# A nanobody against a Prosthecochloris stress tolerance protein

The target was a NirD/YgiW/YdeI family stress tolerance protein from Prosthecochloris, or possibly one domain of it. The site lay mostly on its β-strands, where a proline, valines and tyrosines sat among charged side chains.

Target sequence: MKKKIISSGIGIILLTWVVDVNAEYTGPVYTSSDISTVEVVKTMKDDVPVVLRGRVIGQLRDEHYLFHDSSGEIDIEIDRHVWLNVDDVDQDTFVTIYGEVEREKGSVSVEVYRIEVNASGKAGGSQ

Starting nanobody (VHH): DVQLQASGGGSVQAGGSLRLSCVASQNISSMLLLGWYRQVPGSQRERVALIIYGVIIYAGSVEGRFTISRDNAKNSIYLQMNNLKPEDSAVYYCRAYTSGVYWGQGTQVTVSS

Every gain, loss and tie described here was a computed estimate, as was every structure, and nothing was measured. Numbering runs sequentially along each chain and follows no antibody scheme. Each mutant was built on and compared with the reference, meaning the best design up to that point.

## The CDR3 salt bridge and the CDR2 surface

R95V, in the binder's CDR3, underperformed the starting design in silico by a wide margin. The arginine had formed a salt bridge with target E100, and with valine there the complex could not be modelled reliably. Valine has neither the charge nor the reach for that pairing, so the bridge probably helped hold the nanobody in position. R95 stayed.

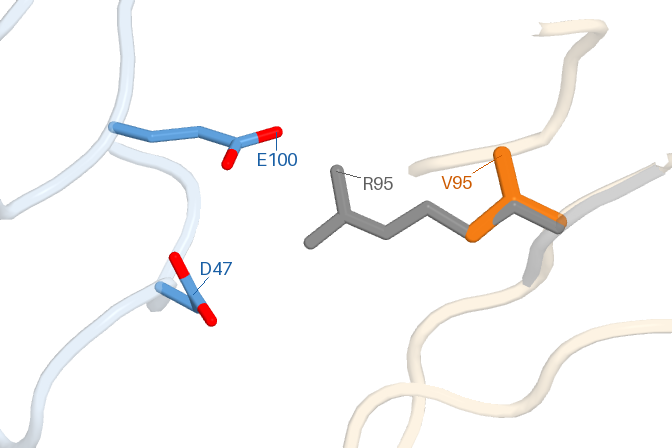
R95V is shown near target D47 and E100, with the mutant laid onto the earlier pose, the old side chain in gray, the new one in orange and target residues in blue. In every panel, a dashed line is a polar contact in that particular model; the text goes by what most predictions agree on, which may be fewer bonds.

Y53I, in CDR2, underperformed in silico and was dropped. The tyrosine had rested against target D34, P49, V50 and V51 and made a hydrogen bond to the P49 backbone. Isoleucine still met the proline and valines but lost both D34 and the hydrogen bond. Either the missing ring or the missing bond could have explained the decline.

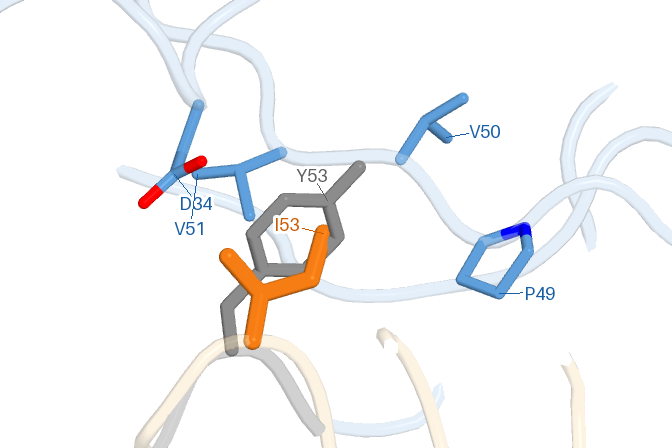
Y53I is shown with target D34, P49, V50 and V51.

Further along CDR2, I57V outperformed the starting design in silico and became the reference. Isoleucine and valine both lay against target Y113 and R114, so the contacts offered no clear explanation. Perhaps a side chain shorter by one carbon fitted more easily beside those large residues.

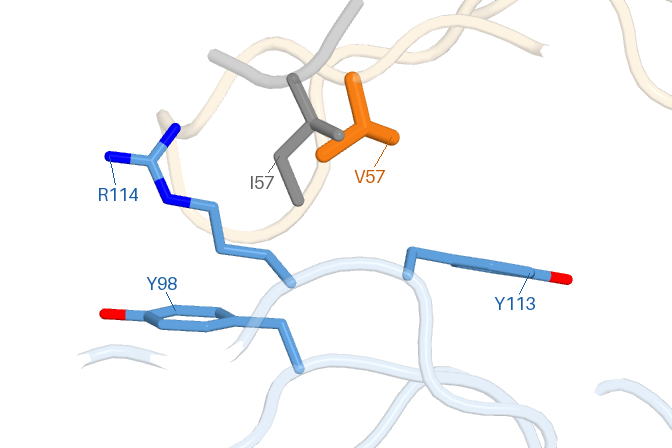
I57V appears beside target Y98, Y113 and R114.

## The loops around target P49

The CDR1 mutation L32S outperformed the reference in silico and was carried forward. Leucine had only grazed target Y30 and P49, and serine kept just the faint contact with P49. A backbone hydrogen bond from binder G54 to target Y30 also disappeared, so the gain came with no added contact. A small polar residue may have suited this rim position better than a hydrophobic one with little to lean on.

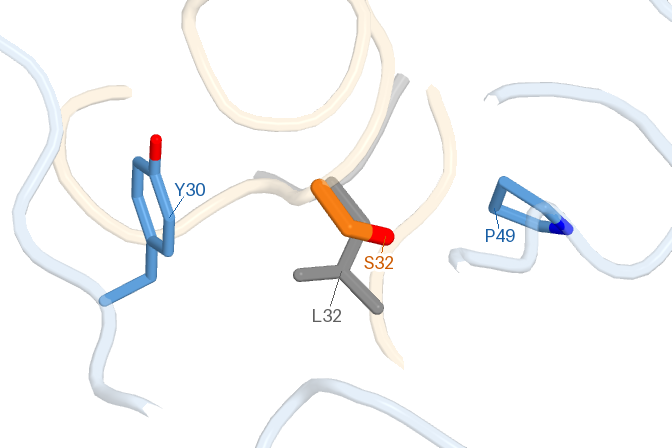
L32S is shown with target Y30 and P49.

A mutant combining S32I in CDR1, I52F and Y53F in CDR2, and S99R in CDR3 greatly underperformed in silico and was discarded. In the reference, binder I52 sat against target P49 and G99, while Y53 covered its earlier patch plus target Y98. Binder S32 skimmed P49, and S99 had no consistent partner. The mutant gave no dependable pose. A phenylalanine at 52 might have crowded the target strand, but the four effects could not be separated.

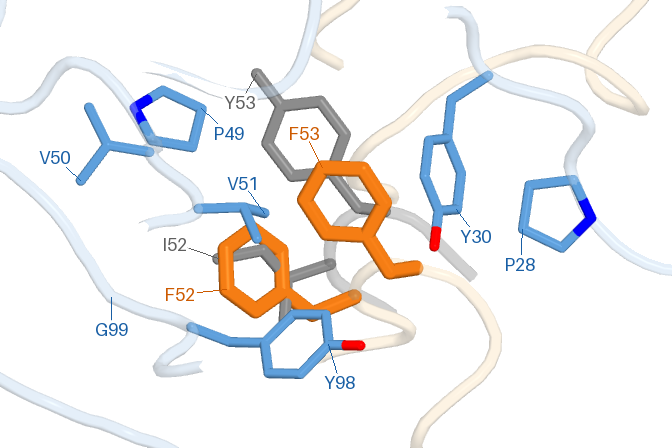
Y53F and I52F are shown among target residues including Y30, P49, V50, V51, Y98 and G99.

Together, L33F in CDR1, A59T in CDR2, and Y97R and V101R in CDR3 underperformed severely in silico, and none was kept. Binder L33 had contacted target P49 and E100, and Y97 had lain against target V48 and P49. Binder V101 only brushed target D47, and A59 made no lasting contact. No trustworthy placement emerged for the mutant. Changing two of the proline's neighbors, one to a bulkier residue and one to a charged one, was a plausible cause, though neither change was isolated.

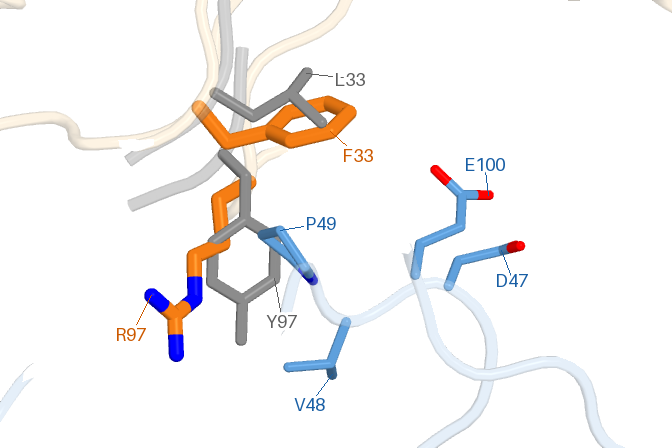
Y97R and L33F appear with target D47, V48, P49 and E100.

## CDR2 along target Y98, Y113 and R114

V55L, in CDR2, heavily underperformed the reference in silico. Valine had touched both Y98 and R114 of the target, whereas leucine kept only Y98. The nanobody also shifted, and its L33 lost contact with target E100. This suggested a snug spot where a longer side chain could be accommodated only by moving the binder. Valine was retained.

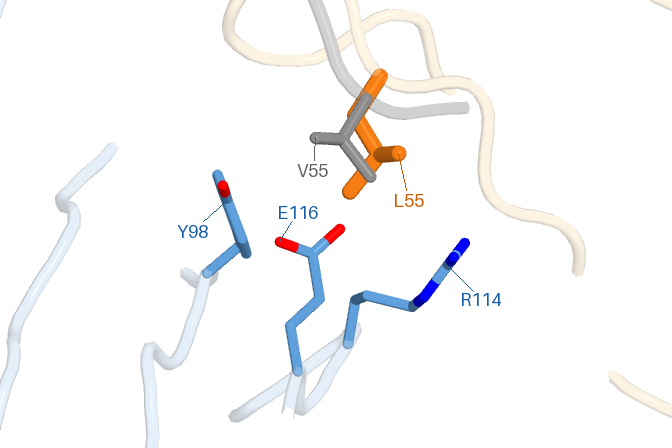
V55L is shown with target Y98, R114 and E116.

Next door, I56V tied with the reference in silico and was not adopted. Isoleucine had made only glancing contact with target R114, and the valine formed a backbone hydrogen bond to it. I56 had made such a bond in the starting design too, so it was not peculiar to valine. The position seemed to contribute mainly through its main chain.

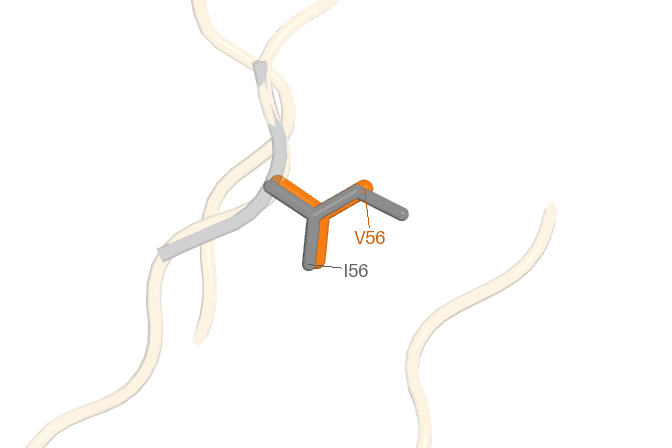
I56V is shown with no target residue near enough to draw.

With V57A, the in silico result was about level, and valine stayed. Alanine still reached target Y113 but gave up valine's contact with R114. Taken with I57V, this implied that position 57 needed little bulk: valine and alanine served about equally, and the larger isoleucine less well.

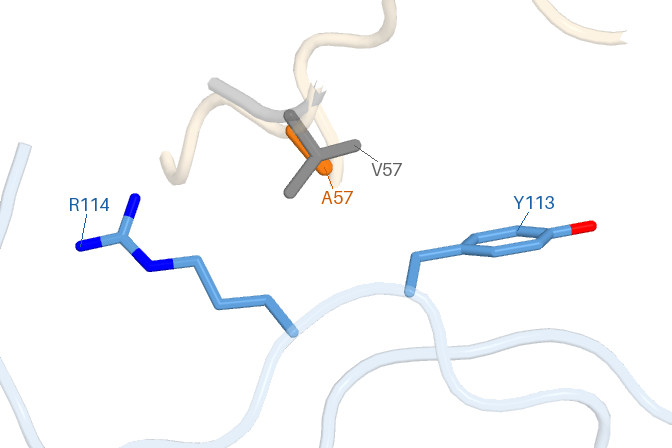
V57A appears beside target Y113 and R114.

Y53F in CDR2, paired with T98L in CDR3, outperformed in silico, and both entered the reference. Phenylalanine kept the tyrosine's contacts with target D34, P49, V50, V51 and Y98, without the hydrogen bond to the P49 backbone. Binder residue 98 had no regular partner as threonine or leucine. Neither mutation could be credited alone, but the hydrogen bond was evidently dispensable here. In hindsight, Y53I had more likely suffered from losing the broad aromatic ring.

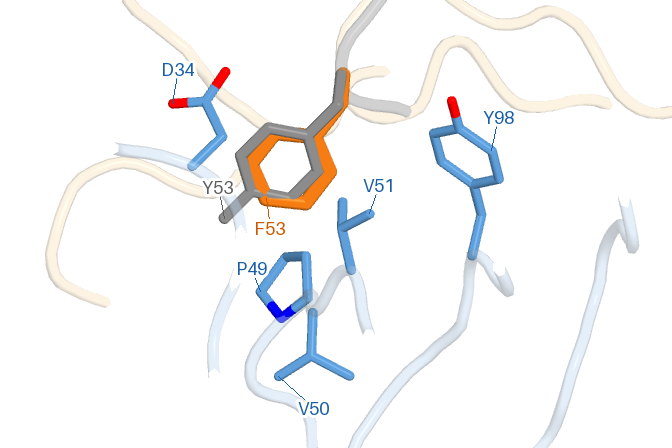
Y53F is shown with target D34, P49, V50, V51 and Y98.

## The CDR3 tip and the neighbors of target P49

S99G, in CDR3, made no appreciable difference in silico, so the reference stood. Neither serine nor glycine engaged the target consistently, which fitted the neutral result.

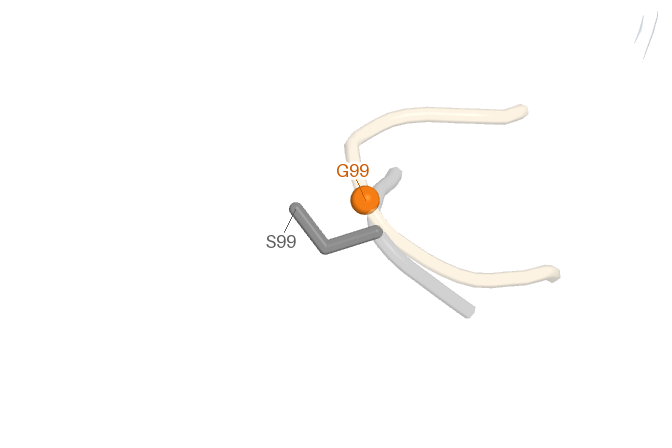
S99G is shown without target residues, none being close enough.

The CDR1 double mutant S32E and L33P underperformed sharply in silico and was set aside. Binder S32 had lightly touched target P49, and L33 had rested on P49 and E100; afterwards the nanobody's position was uncertain. Proline removed the leucine's packing surface and would have constrained the backbone, while glutamate brought negative charge toward an already acidic site. Either could have been responsible.

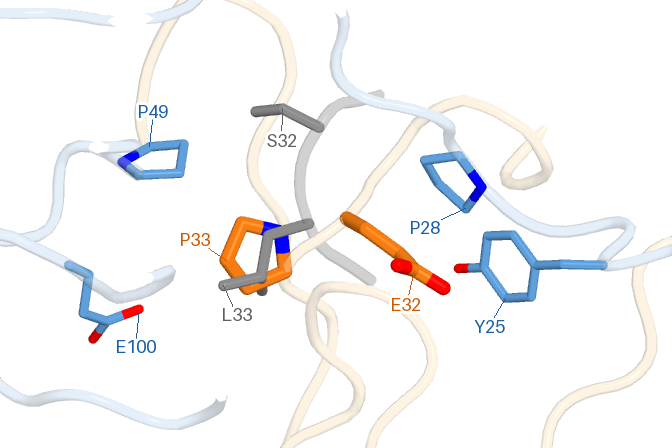
L33P and S32E appear with target Y25, P28, P49 and E100.

Combining I52F in CDR2 with V101Y in CDR3 gave a mutant that underperformed by a long way in silico and was rejected. Binder I52 had nestled among target P49, G99 and Y113, while V101 was only marginally in touch with target D47. The new complex was too uncertain to interpret. I52F had now appeared in two steep declines, hinting that a ring did not fit there, although it was never tested alone.

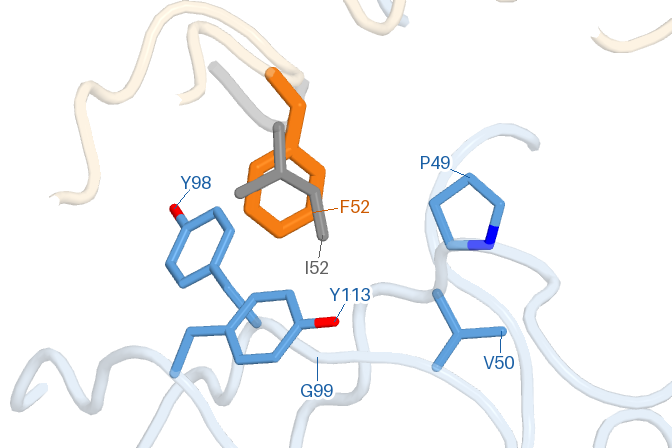
I52F is shown with target P49, V50, Y98, G99 and Y113.

## The outer loop positions and the start of CDR2

I28V in CDR1 with G100S in CDR3 roughly matched the reference in silico and was not carried forward. Neither binder position held a persistent contact with the target before or after.

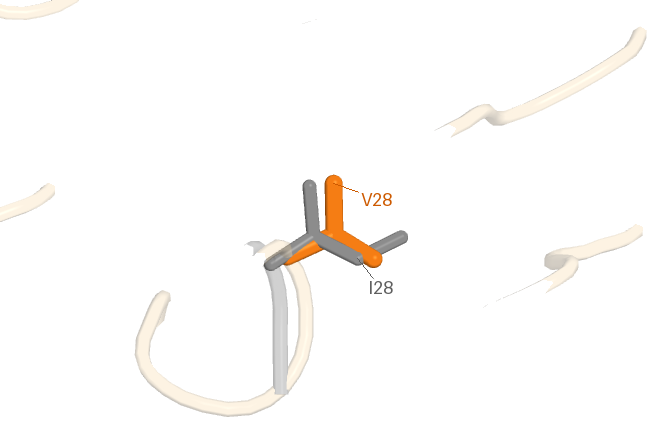
I28V is shown with the old binder laid onto the new pose and no target residue within drawing range.

On its own, I28V was neutral in silico, leaving the reference unchanged. Trimming this CDR1 side chain neither made nor broke a stable target contact.

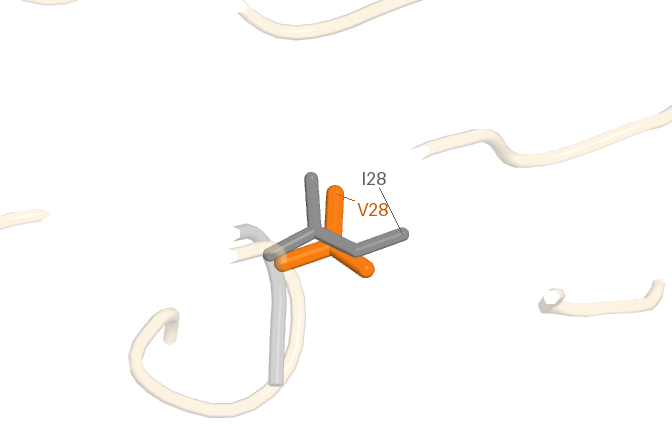
I28V appears with no target residue close enough to include.

G100S alone also came out even in silico and was left behind. Serine found no lasting partner on the target, just as glycine had found none. The double mutant's tie was therefore unlikely to have concealed two opposing effects.

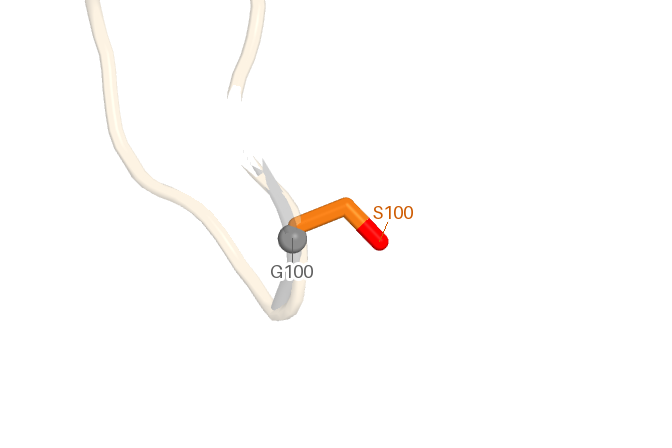
G100S is shown with no target residue near enough to appear.

A mutant carrying I28V in CDR1, L50I in CDR2, and S99G and V101N in CDR3 outperformed the reference in silico and replaced it. Binder positions 28 and 99 still lacked regular contacts, and isoleucine at 50 leaned on target Y113 as leucine had. Where V101 had scarcely reached target D47, the asparagine hydrogen-bonded to its backbone, something a valine side chain cannot do. Since I28V and S99G had each been neutral alone, the likelier contributors were this new bond, a subtly different fit at position 50, or both.

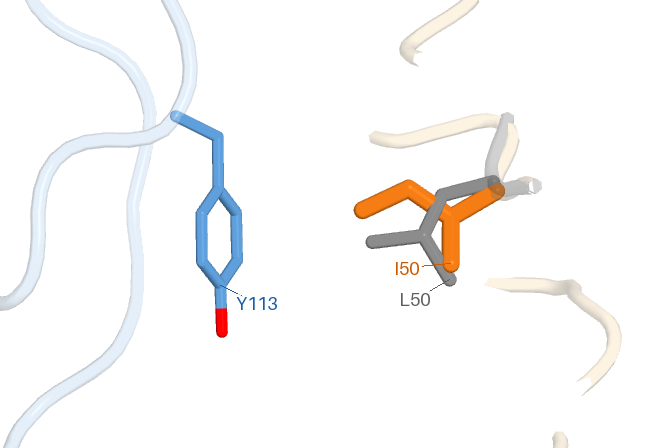
L50I is shown beside target Y113, with the old binder laid onto the new pose.

## The interface as a whole

That mutant was the best design overall and far outperformed the start in silico. It carried I28V, L32S, L50I, Y53F, I57V, T98L, S99G and V101N, and its interface was predicted with confidence.

Final nanobody: DVQLQASGGGSVQAGGSLRLSCVASQNVSSMSLLGWYRQVPGSQRERVAIIIFGVIVYAGSVEGRFTISRDNAKNSIYLQMNNLKPEDSAVYYCRAYLGGNYWGQGTQVTVSS

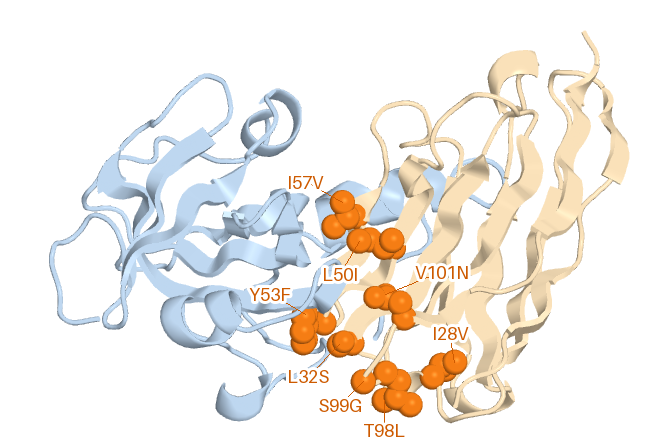
The final complex is shown with the target in pale blue, the binder in pale orange and the side chains that differ from the start as orange spheres.

The predictions favored a binder that surrounded target P49 with hydrophobic side chains: leucine at 33, isoleucine at 52, an aromatic ring at 53 that needed no hydroxyl, and tyrosine at 97. Along target Y98, Y113 and R114 they favored compact residues, with valine at binder position 55, valine or alanine at 57, and a backbone hydrogen bond from 56 to R114. The binder's framework R47 and an aliphatic residue at 50 completed the cover of Y113. Among polar residues, the favored binder kept R95 paired with target E100, had a small serine at 32, and hydrogen-bonded to the target D47 backbone through R95 and N101.

The predictions argued directly against valine in place of binder R95, isoleucine in place of the ring at 53, and leucine at 55. With less certainty, because these mutations came only in combinations, they also argued against phenylalanine at 52, phenylalanine or proline at 33, and arginine at 97.